# Fitting a nanobody to a helical face of a nucleocapsid protein

How do you hold on to a helical surface where greasy side chains sit right beside charged ones? Covering the nonpolar groups pays, but stripping water from a charge is costly unless the binder offers it a partner. That is the problem posed by our target, a nucleocapsid protein, or possibly one domain of it.

Here is the target: MSHIDRMQVELRDLTDKIVALDSFIGGSPIFPQLEFAQQELMVQQLDAMKAYQLILSARIDLAIETE

And here is the starting nanobody: EVQLVESGGGLVQPGGSLRLSCAASGFSDFFDAGIHWVRRAPGKGEELVARLILGDGTTYYADSVKGRFTISADISKNTAYLQMNSLRVEDTAVYYCARVGDSRGGGIPSFSEIHWGQGTLVTVSS

Modelled complex:
Amino acid sequence: MSHIDRMQVELRDLTDKIVALDSFIGGSPIFPQLEFAQQELMVQQLDAMKAYQLILSARIDLAIETE
Amino acid sequence: EVQLVESGGGLVQPGGSLRLSCAASGFSDFFDAGIHWVRRAPGKGEELVARLILGDGTTYYADSVKGRFTISADISKNTAYLQMNSLRVEDTAVYYCARVGDSRGGGIPSFSEIHWGQGTLVTVSS
């Protein structure tokens, strides 16, 4: 598996986790029952994961261009 | 068996519109979780574009598409839609719909199974 292939697997795994966390925060009846500090941290976690996704996407693009 | 099928992609000029469909089958709980649209530009990474939580109708849109894209659903048809207006060259991508399979996993979403469609290509070009 190439370096680019490994990065693409990482990106898909990250996207799966983003979709799952977003669905939980937005739609689970359990989320509003959590401690407020946990809710706040989960929202911050989702924001961080989206930033990671954008950066990893850009790194993949650069790697493909320089291959 | 679970299946998601996207349709509605095609070639469109900048400023144009398209409506994508995501037809679901094999789900007994299709509307217990959200429907997501993710796009992947050819040779580039992925971006979460939009999400609809079907139970209460809440939506999310990426900043890159706010005001231009609208997500909706027809529960009677088990189908979600993405209306894309004012399309730009930068919107060129394969668009995938995704559904969270087991949204009840332990209160922590890491156990959720994600079901993906095969994608539909949208090309925005003069």

Nothing here comes from experiment: the structures and the effects on binding are all computational predictions. Residues are numbered sequentially along each chain, without an antibody scheme.

At the outset, all three binding loops, CDR1 to CDR3, meet the target, mostly between its Asp16 and Gly27, and the nanobody's framework adds contacts of its own. Each round makes one edit to the best design so far, which we call the current lead.

## Round 1: Arg51 to Lys

We assess Arg51 to Lys, in CDR2, and the predicted verdict is detrimental. Arginine lies against the target's Asp22 and forms a salt bridge with it, whereas the lysine variant has no reliable bound pose. Charge alone seems insufficient, perhaps because lysine lacks arginine's reach and broad hydrogen-bonding head. We keep arginine.

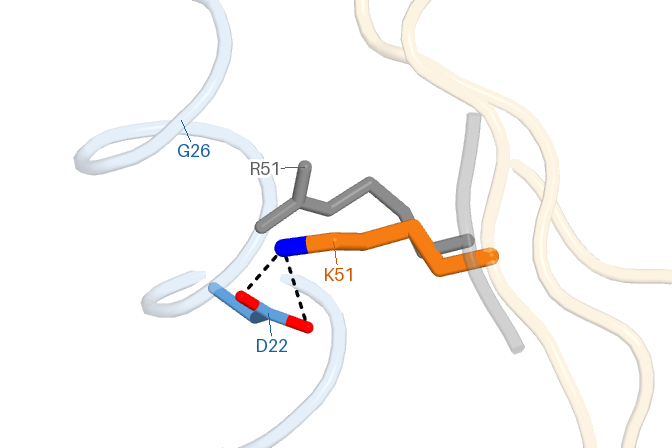
Arg51 to Lys, with the old side chain in gray, the new one in orange, and target residues Asp22 and Gly26 in blue. Each close-up shows one of several predicted models, with close polar atoms joined by dashes; the text follows the consensus of the predictions, so the two can differ.

## Round 2: Ser112 to Tyr

For Ser112 to Tyr, in CDR3, the computed call is better. Serine makes no lasting contact, while tyrosine rests against the target's Ala20, Ser23 and Phe24. Its ring probably helps by covering a largely nonpolar patch that serine cannot reach. This variant becomes the current lead.

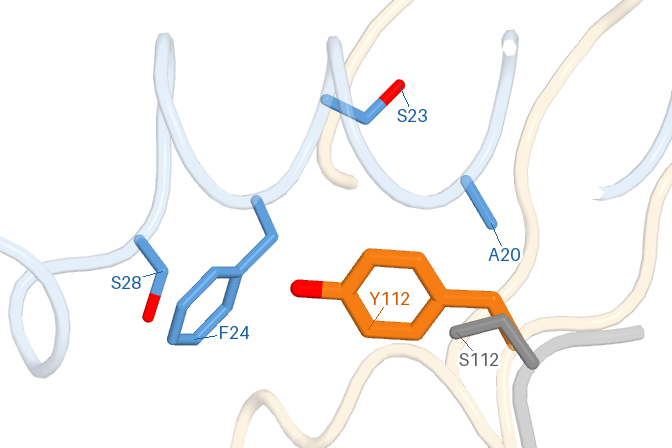
Ser112 to Tyr, beside the target's Ala20, Ser23, Phe24 and Ser28.

## Round 3: Tyr112 to Leu

Once Tyr112 to Leu is made, the binder is expected to grip far more loosely than the current lead. We give up the ring that covers the target's Ala20, Ser23 and Phe24, and no convincing complex emerges. Being hydrophobic is apparently not enough here, so tyrosine stays.

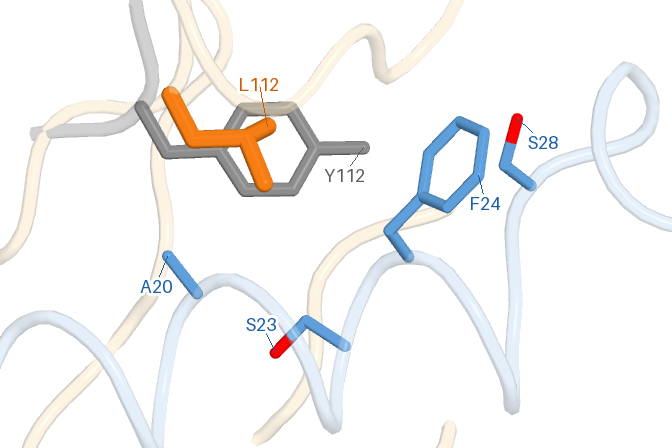
Tyr112 to Leu, with target residues Ala20, Ser23, Phe24 and Ser28.

## Round 4: Val100 to Ile

In the Val100 to Ile variant, the binder's modelled hold is weaker. Either side chain at this CDR3 position touches the target's Ser23. Elsewhere, though, binder Ile53 loses target Gly27, and binder Tyr60 loses its hydrogen bond to target Lys50. The extra carbon may nudge the nanobody out of alignment. We keep valine.

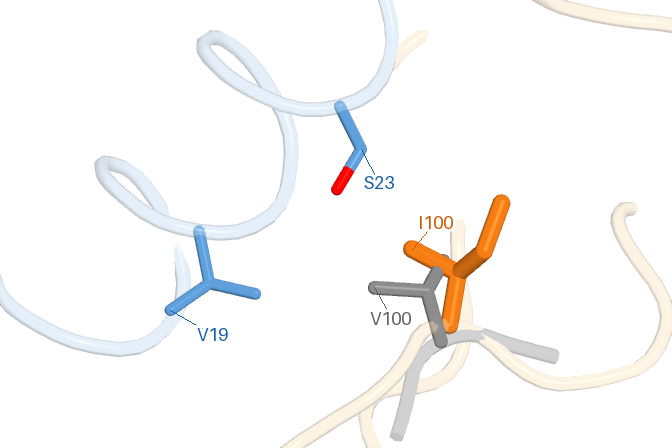
Val100 to Ile, near the target's Val19 and Ser23.

## Round 5: Ile53 to Glu

If we apply Ile53 to Glu, in CDR2, predicted binding goes down. Isoleucine lies over the target's Gly26 and Gly27, while glutamate only grazes its Ser23 and Gly27. Hydrogen bonds from binder Glu46 and Tyr60 to target Ser57 and Lys50, respectively, also disappear. Glycines offer no counter-charge, which probably makes a nonpolar cover the better match. Isoleucine remains.

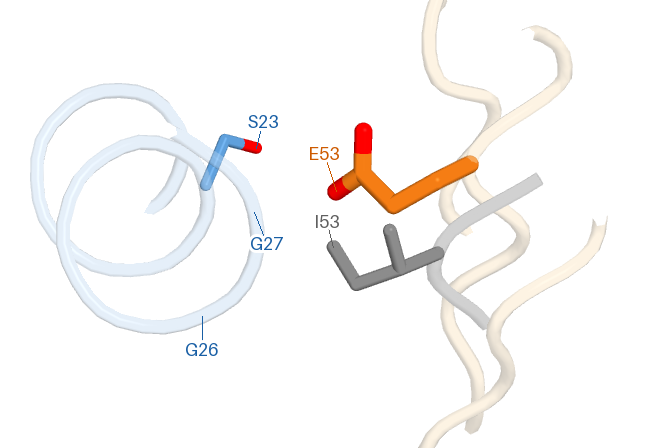
Ile53 to Glu, with the target's Ser23, Gly26 and Gly27.

## Round 6: Ile114 to Tyr

Within CDR3, Ile114 to Tyr sharply decreases the predicted affinity. Isoleucine nestles against the target's Asp16, Val19 and Ala20, on neighbouring helical turns. The variant cannot be placed with confidence, so we can only infer that a long, flat ring is the wrong shape for this spot. The current lead stands.

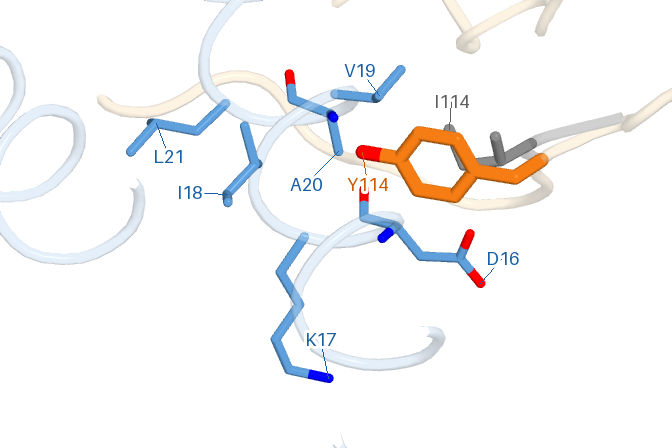
Ile114 to Tyr, laid onto the earlier design's pose, with target residues Asp16 through Leu21.

## Round 7: Pro109 to Val

We assess Pro109 to Val, also in CDR3, and the computed verdict is strongly detrimental. Proline sits against the target's Phe24, and with valine there is no dependable binding arrangement. Proline both pairs well with aromatic rings and restrains the backbone, and either role could matter. We retain it.

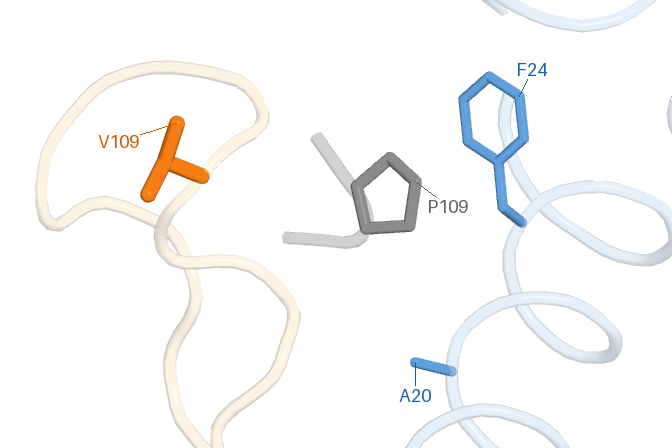
Pro109 to Val, superimposed on the earlier design's pose, near target Ala20 and Phe24.

## Round 8: Tyr112 to Pro

For Tyr112 to Pro, the predicted call is far worse. Tyrosine's contacts with the target's Ala20, Ser23 and Phe24 give way to an uncertain pose. Like leucine, proline presumably cannot span that patch, and it may also distort the loop. Tyrosine is kept.

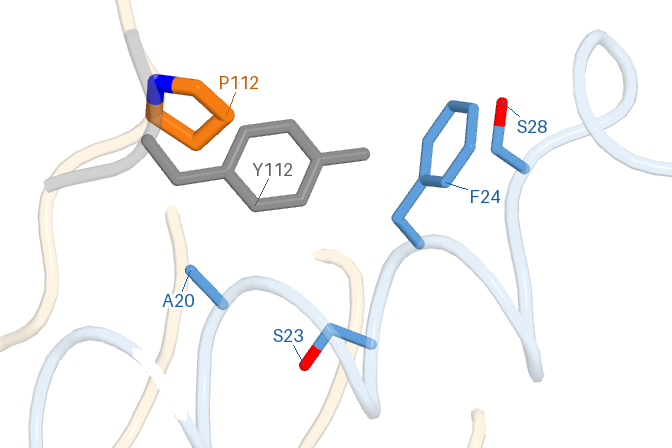
Tyr112 to Pro, laid onto the earlier design's pose, with target Ala20, Ser23, Phe24 and Ser28.

## Round 9: Ile114 to Met

Once Ile114 to Met is made, we expect a much looser grip than the current lead's. No trustworthy pose replaces isoleucine's fit against the target's Asp16, Val19 and Ala20. Methionine is nonpolar and similar in size, so together with the tyrosine result this suggests a need for a compact, branched shape. Isoleucine stays.

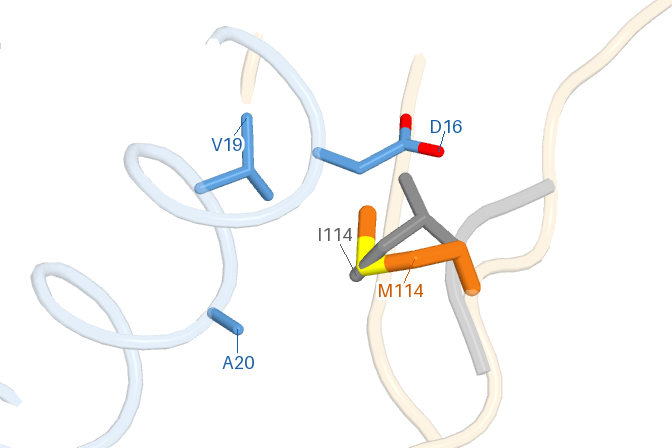
Ile114 to Met, beside the target's Asp16, Val19 and Ala20.

## Round 10: Pro109 to Met

In the Pro109 to Met variant, the computed hold is much weaker. Methionine could in principle take over proline's contact with target Phe24, yet the complex is again poorly defined. Both a branched and a flexible nonpolar replacement fare badly, which points toward proline's ring itself. We keep the current lead.

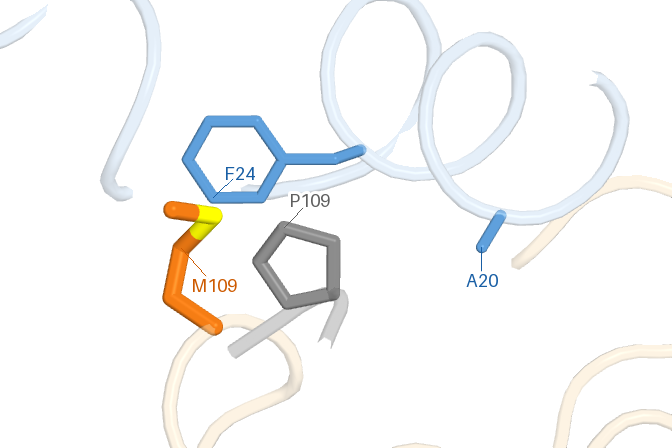
Pro109 to Met, with target residues Ala20 and Phe24.

## Round 11: Ala33 to Val

If we apply Ala33 to Val, in CDR1, predicted binding goes up. Curiously, alanine sits against the target's Ser23 and valine hardly touches it, so the local contact does not explain the gain. Binder Val100 also eases off that serine, while in the framework Glu46 gains a hydrogen bond to target Gln53 and Leu48 meets target Asp22. The nanobody may be settling a little differently. We carry Val33 forward alongside Tyr112.

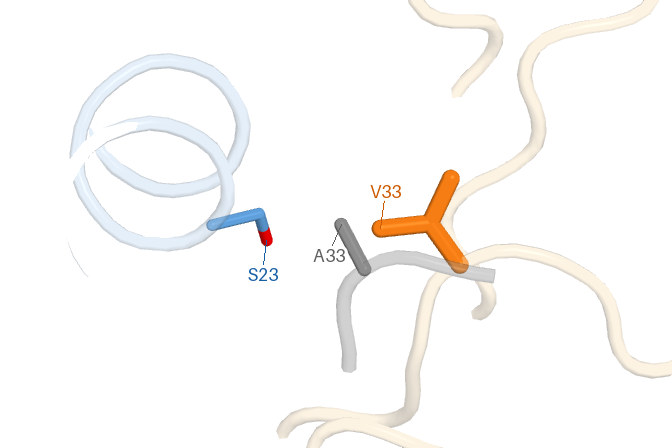
Ala33 to Val, next to the target's Ser23.

## Round 12: Tyr112 to Arg

Within the binder, Tyr112 to Arg greatly decreases the modelled affinity. Tyrosine covers the target's Ala20, Ser23 and Phe24, but arginine finds no steady partner, plausibly because this uncharged patch offers its charge little. Binder Val38 and Val100 pick up target Thr15 and Ser23, but the previous round's framework gains vanish, as does the contact of binder Trp116 with target Arg12. Tyrosine remains.

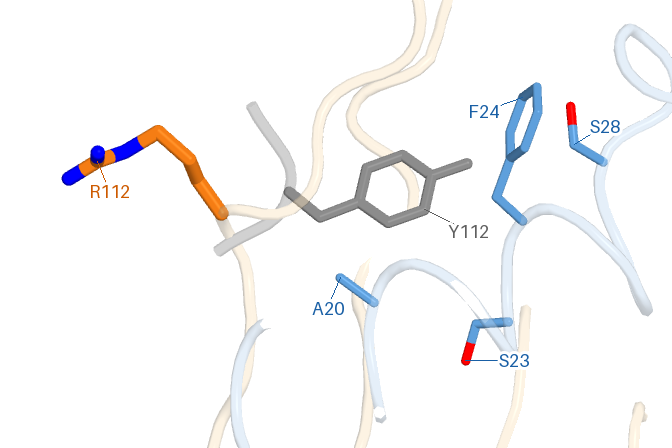
Tyr112 to Arg, with the target's Ala20, Ser23, Phe24 and Ser28.

## Round 13: Gly107 to Tyr

We assess Gly107 to Tyr, in CDR3, and the predicted verdict is beneficial. Glycine only brushes the target's Phe24, Ser28 and Ile30. Tyrosine engages the target's loop, lying against Pro29 and Ile30 and making a backbone hydrogen bond with Ser28. Farther off, binder Arg40 gains a hydrogen bond to target Gln8. Covering the loop's nonpolar side chains probably contributes, and Tyr107 joins the current lead.

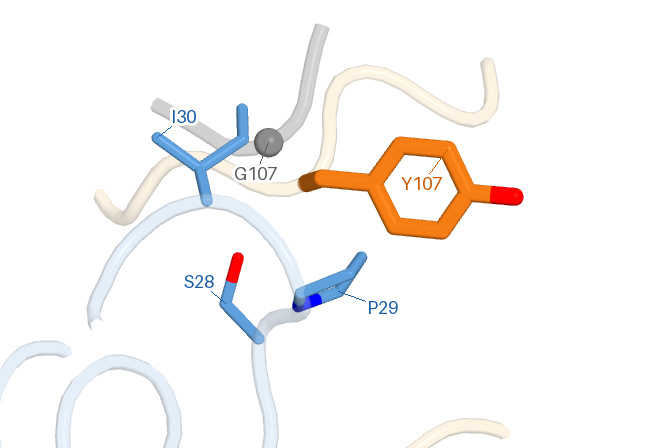
Gly107 to Tyr, beside target residues Ser28, Pro29 and Ile30.

## Round 14: Val100 to Asp

For Val100 to Asp, the computed call is far worse. Valine now only skims the target's Val19 and Ser23, yet the aspartate variant has no credible pose. Those light contacts hardly explain such a loss; perhaps a partly buried charge is costly, or CDR3 changes shape. We stay with valine.

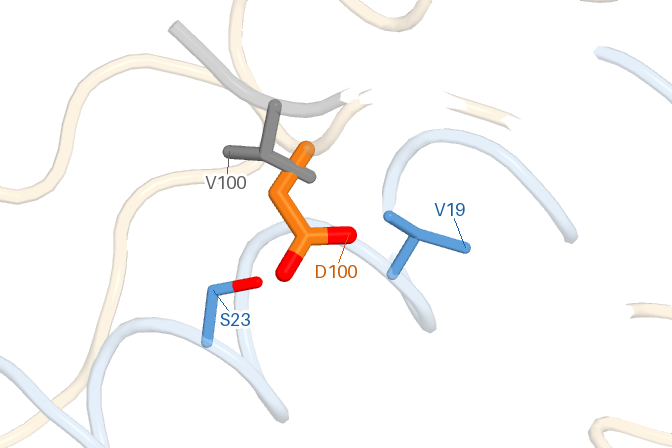
Val100 to Asp, overlaid on the earlier design's pose, near target Val19 and Ser23.

## Round 15: Thr58 to Lys

Once Thr58 to Lys is made, in CDR2, the binder is predicted to grip about as tightly as the current lead. Both residues make only glancing contact with the target's Gly26, so the new charge probably remains in water. The edit is not carried forward.

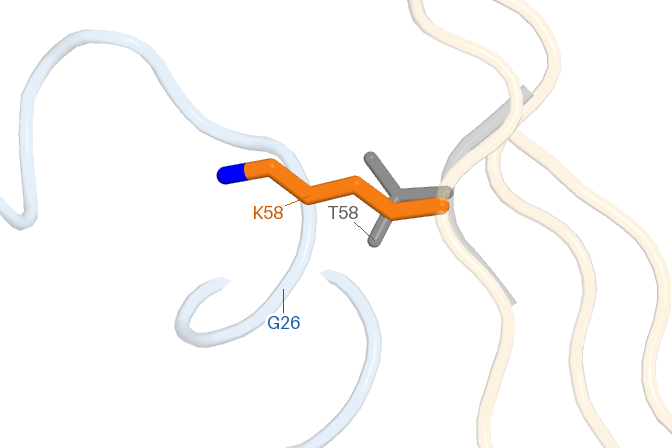
Thr58 to Lys, near the target's Gly26.

## Round 16: Gly106 to Gln

In the Gly106 to Gln variant, the modelled hold is essentially unchanged. Glycine and glutamine alike scarcely reach the target's Ile30, suggesting that this CDR3 position has room for a side chain but little to offer this one. We keep glycine.

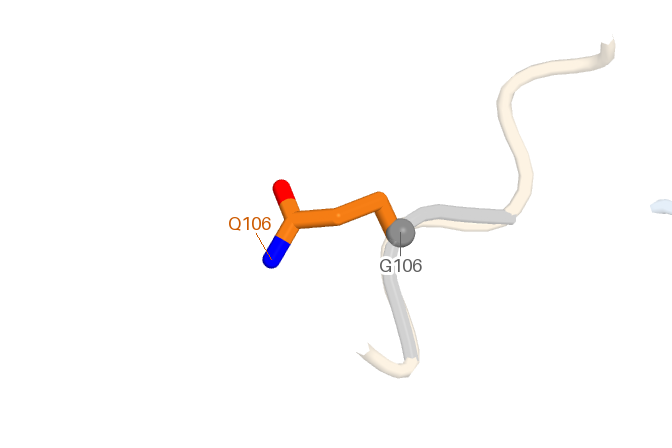
Gly106 to Gln, with no target residue close enough to be drawn.

## Round 17: Ile108 to Ala

If we apply Ile108 to Ala, in CDR3, predicted binding goes down. Isoleucine lightly touches the target's Phe24 and Ile30, and alanine brushes only Phe24. Binder Pro109 gains contacts with target Leu21 and Met42, but binder Tyr107 loses its backbone hydrogen bond with target Ser28. Binder Arg40 also loses its hydrogen bond to target Gln8 and its salt bridge with target Asp61. Isoleucine may brace the loop for its neighbours, and it stays.

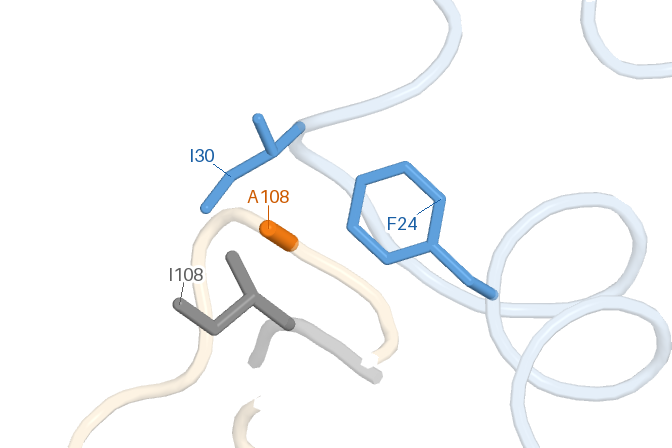
Ile108 to Ala, with the target's Phe24 and Ile30.

## The overall lead and what this target wants

The best design in the series combines Ala33 to Val, Gly107 to Tyr and Ser112 to Tyr. It is predicted to bind far better than the start, with moderate confidence in the modelled interface.

Here is its sequence: EVQLVESGGGLVQPGGSLRLSCAASGFSDFFDVGIHWVRRAPGKGEELVARLILGDGTTYYADSVKGRFTISADISKNTAYLQMNSLRVEDTAVYYCARVGDSRGGYIPSFYEIHWGQGTLVTVSS

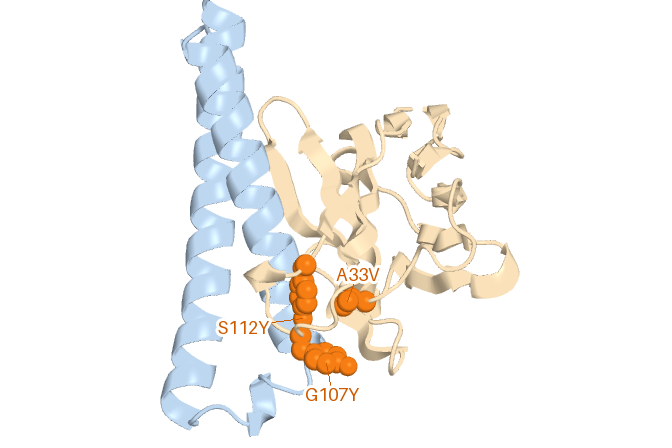
The whole final complex, with the target in pale blue, the binder in pale orange, and side chains that differ from the start as orange spheres.

So what should you take away? The predictions favor a CDR3 with closely matched shapes: Tyr107 on the target's loop, Pro109 and Tyr112 over its Ala20 and Phe24, and Ile114 against its Asp16 and Val19. They also favor valine at binder positions 33 and 100 and isoleucine at 108, although these hardly touch the target.

Around that core, the favored design covers the target's glycines with nonpolar Ile53 and gives its charges polar partners. Binder Arg51 and His36 meet target Asp22, binder Tyr60 meets target Lys50, and framework Trp116 and Arg40 meet target Asp16 and Asp61. Framework Glu46 adds hydrogen bonds to target Thr15 and Ser57. Of these binder positions, only 51 and 53 are tested by edits.

Finally, the predictions argue against acidic side chains at binder positions 53 and 100, against trimming Ile108, and against giving up the rings at 109 and 112. Even mild-looking swaps, such as lysine at 51, isoleucine at 100 or methionine at 114, cost predicted affinity. On this surface, they favor matching a side chain's shape as well as its chemical class.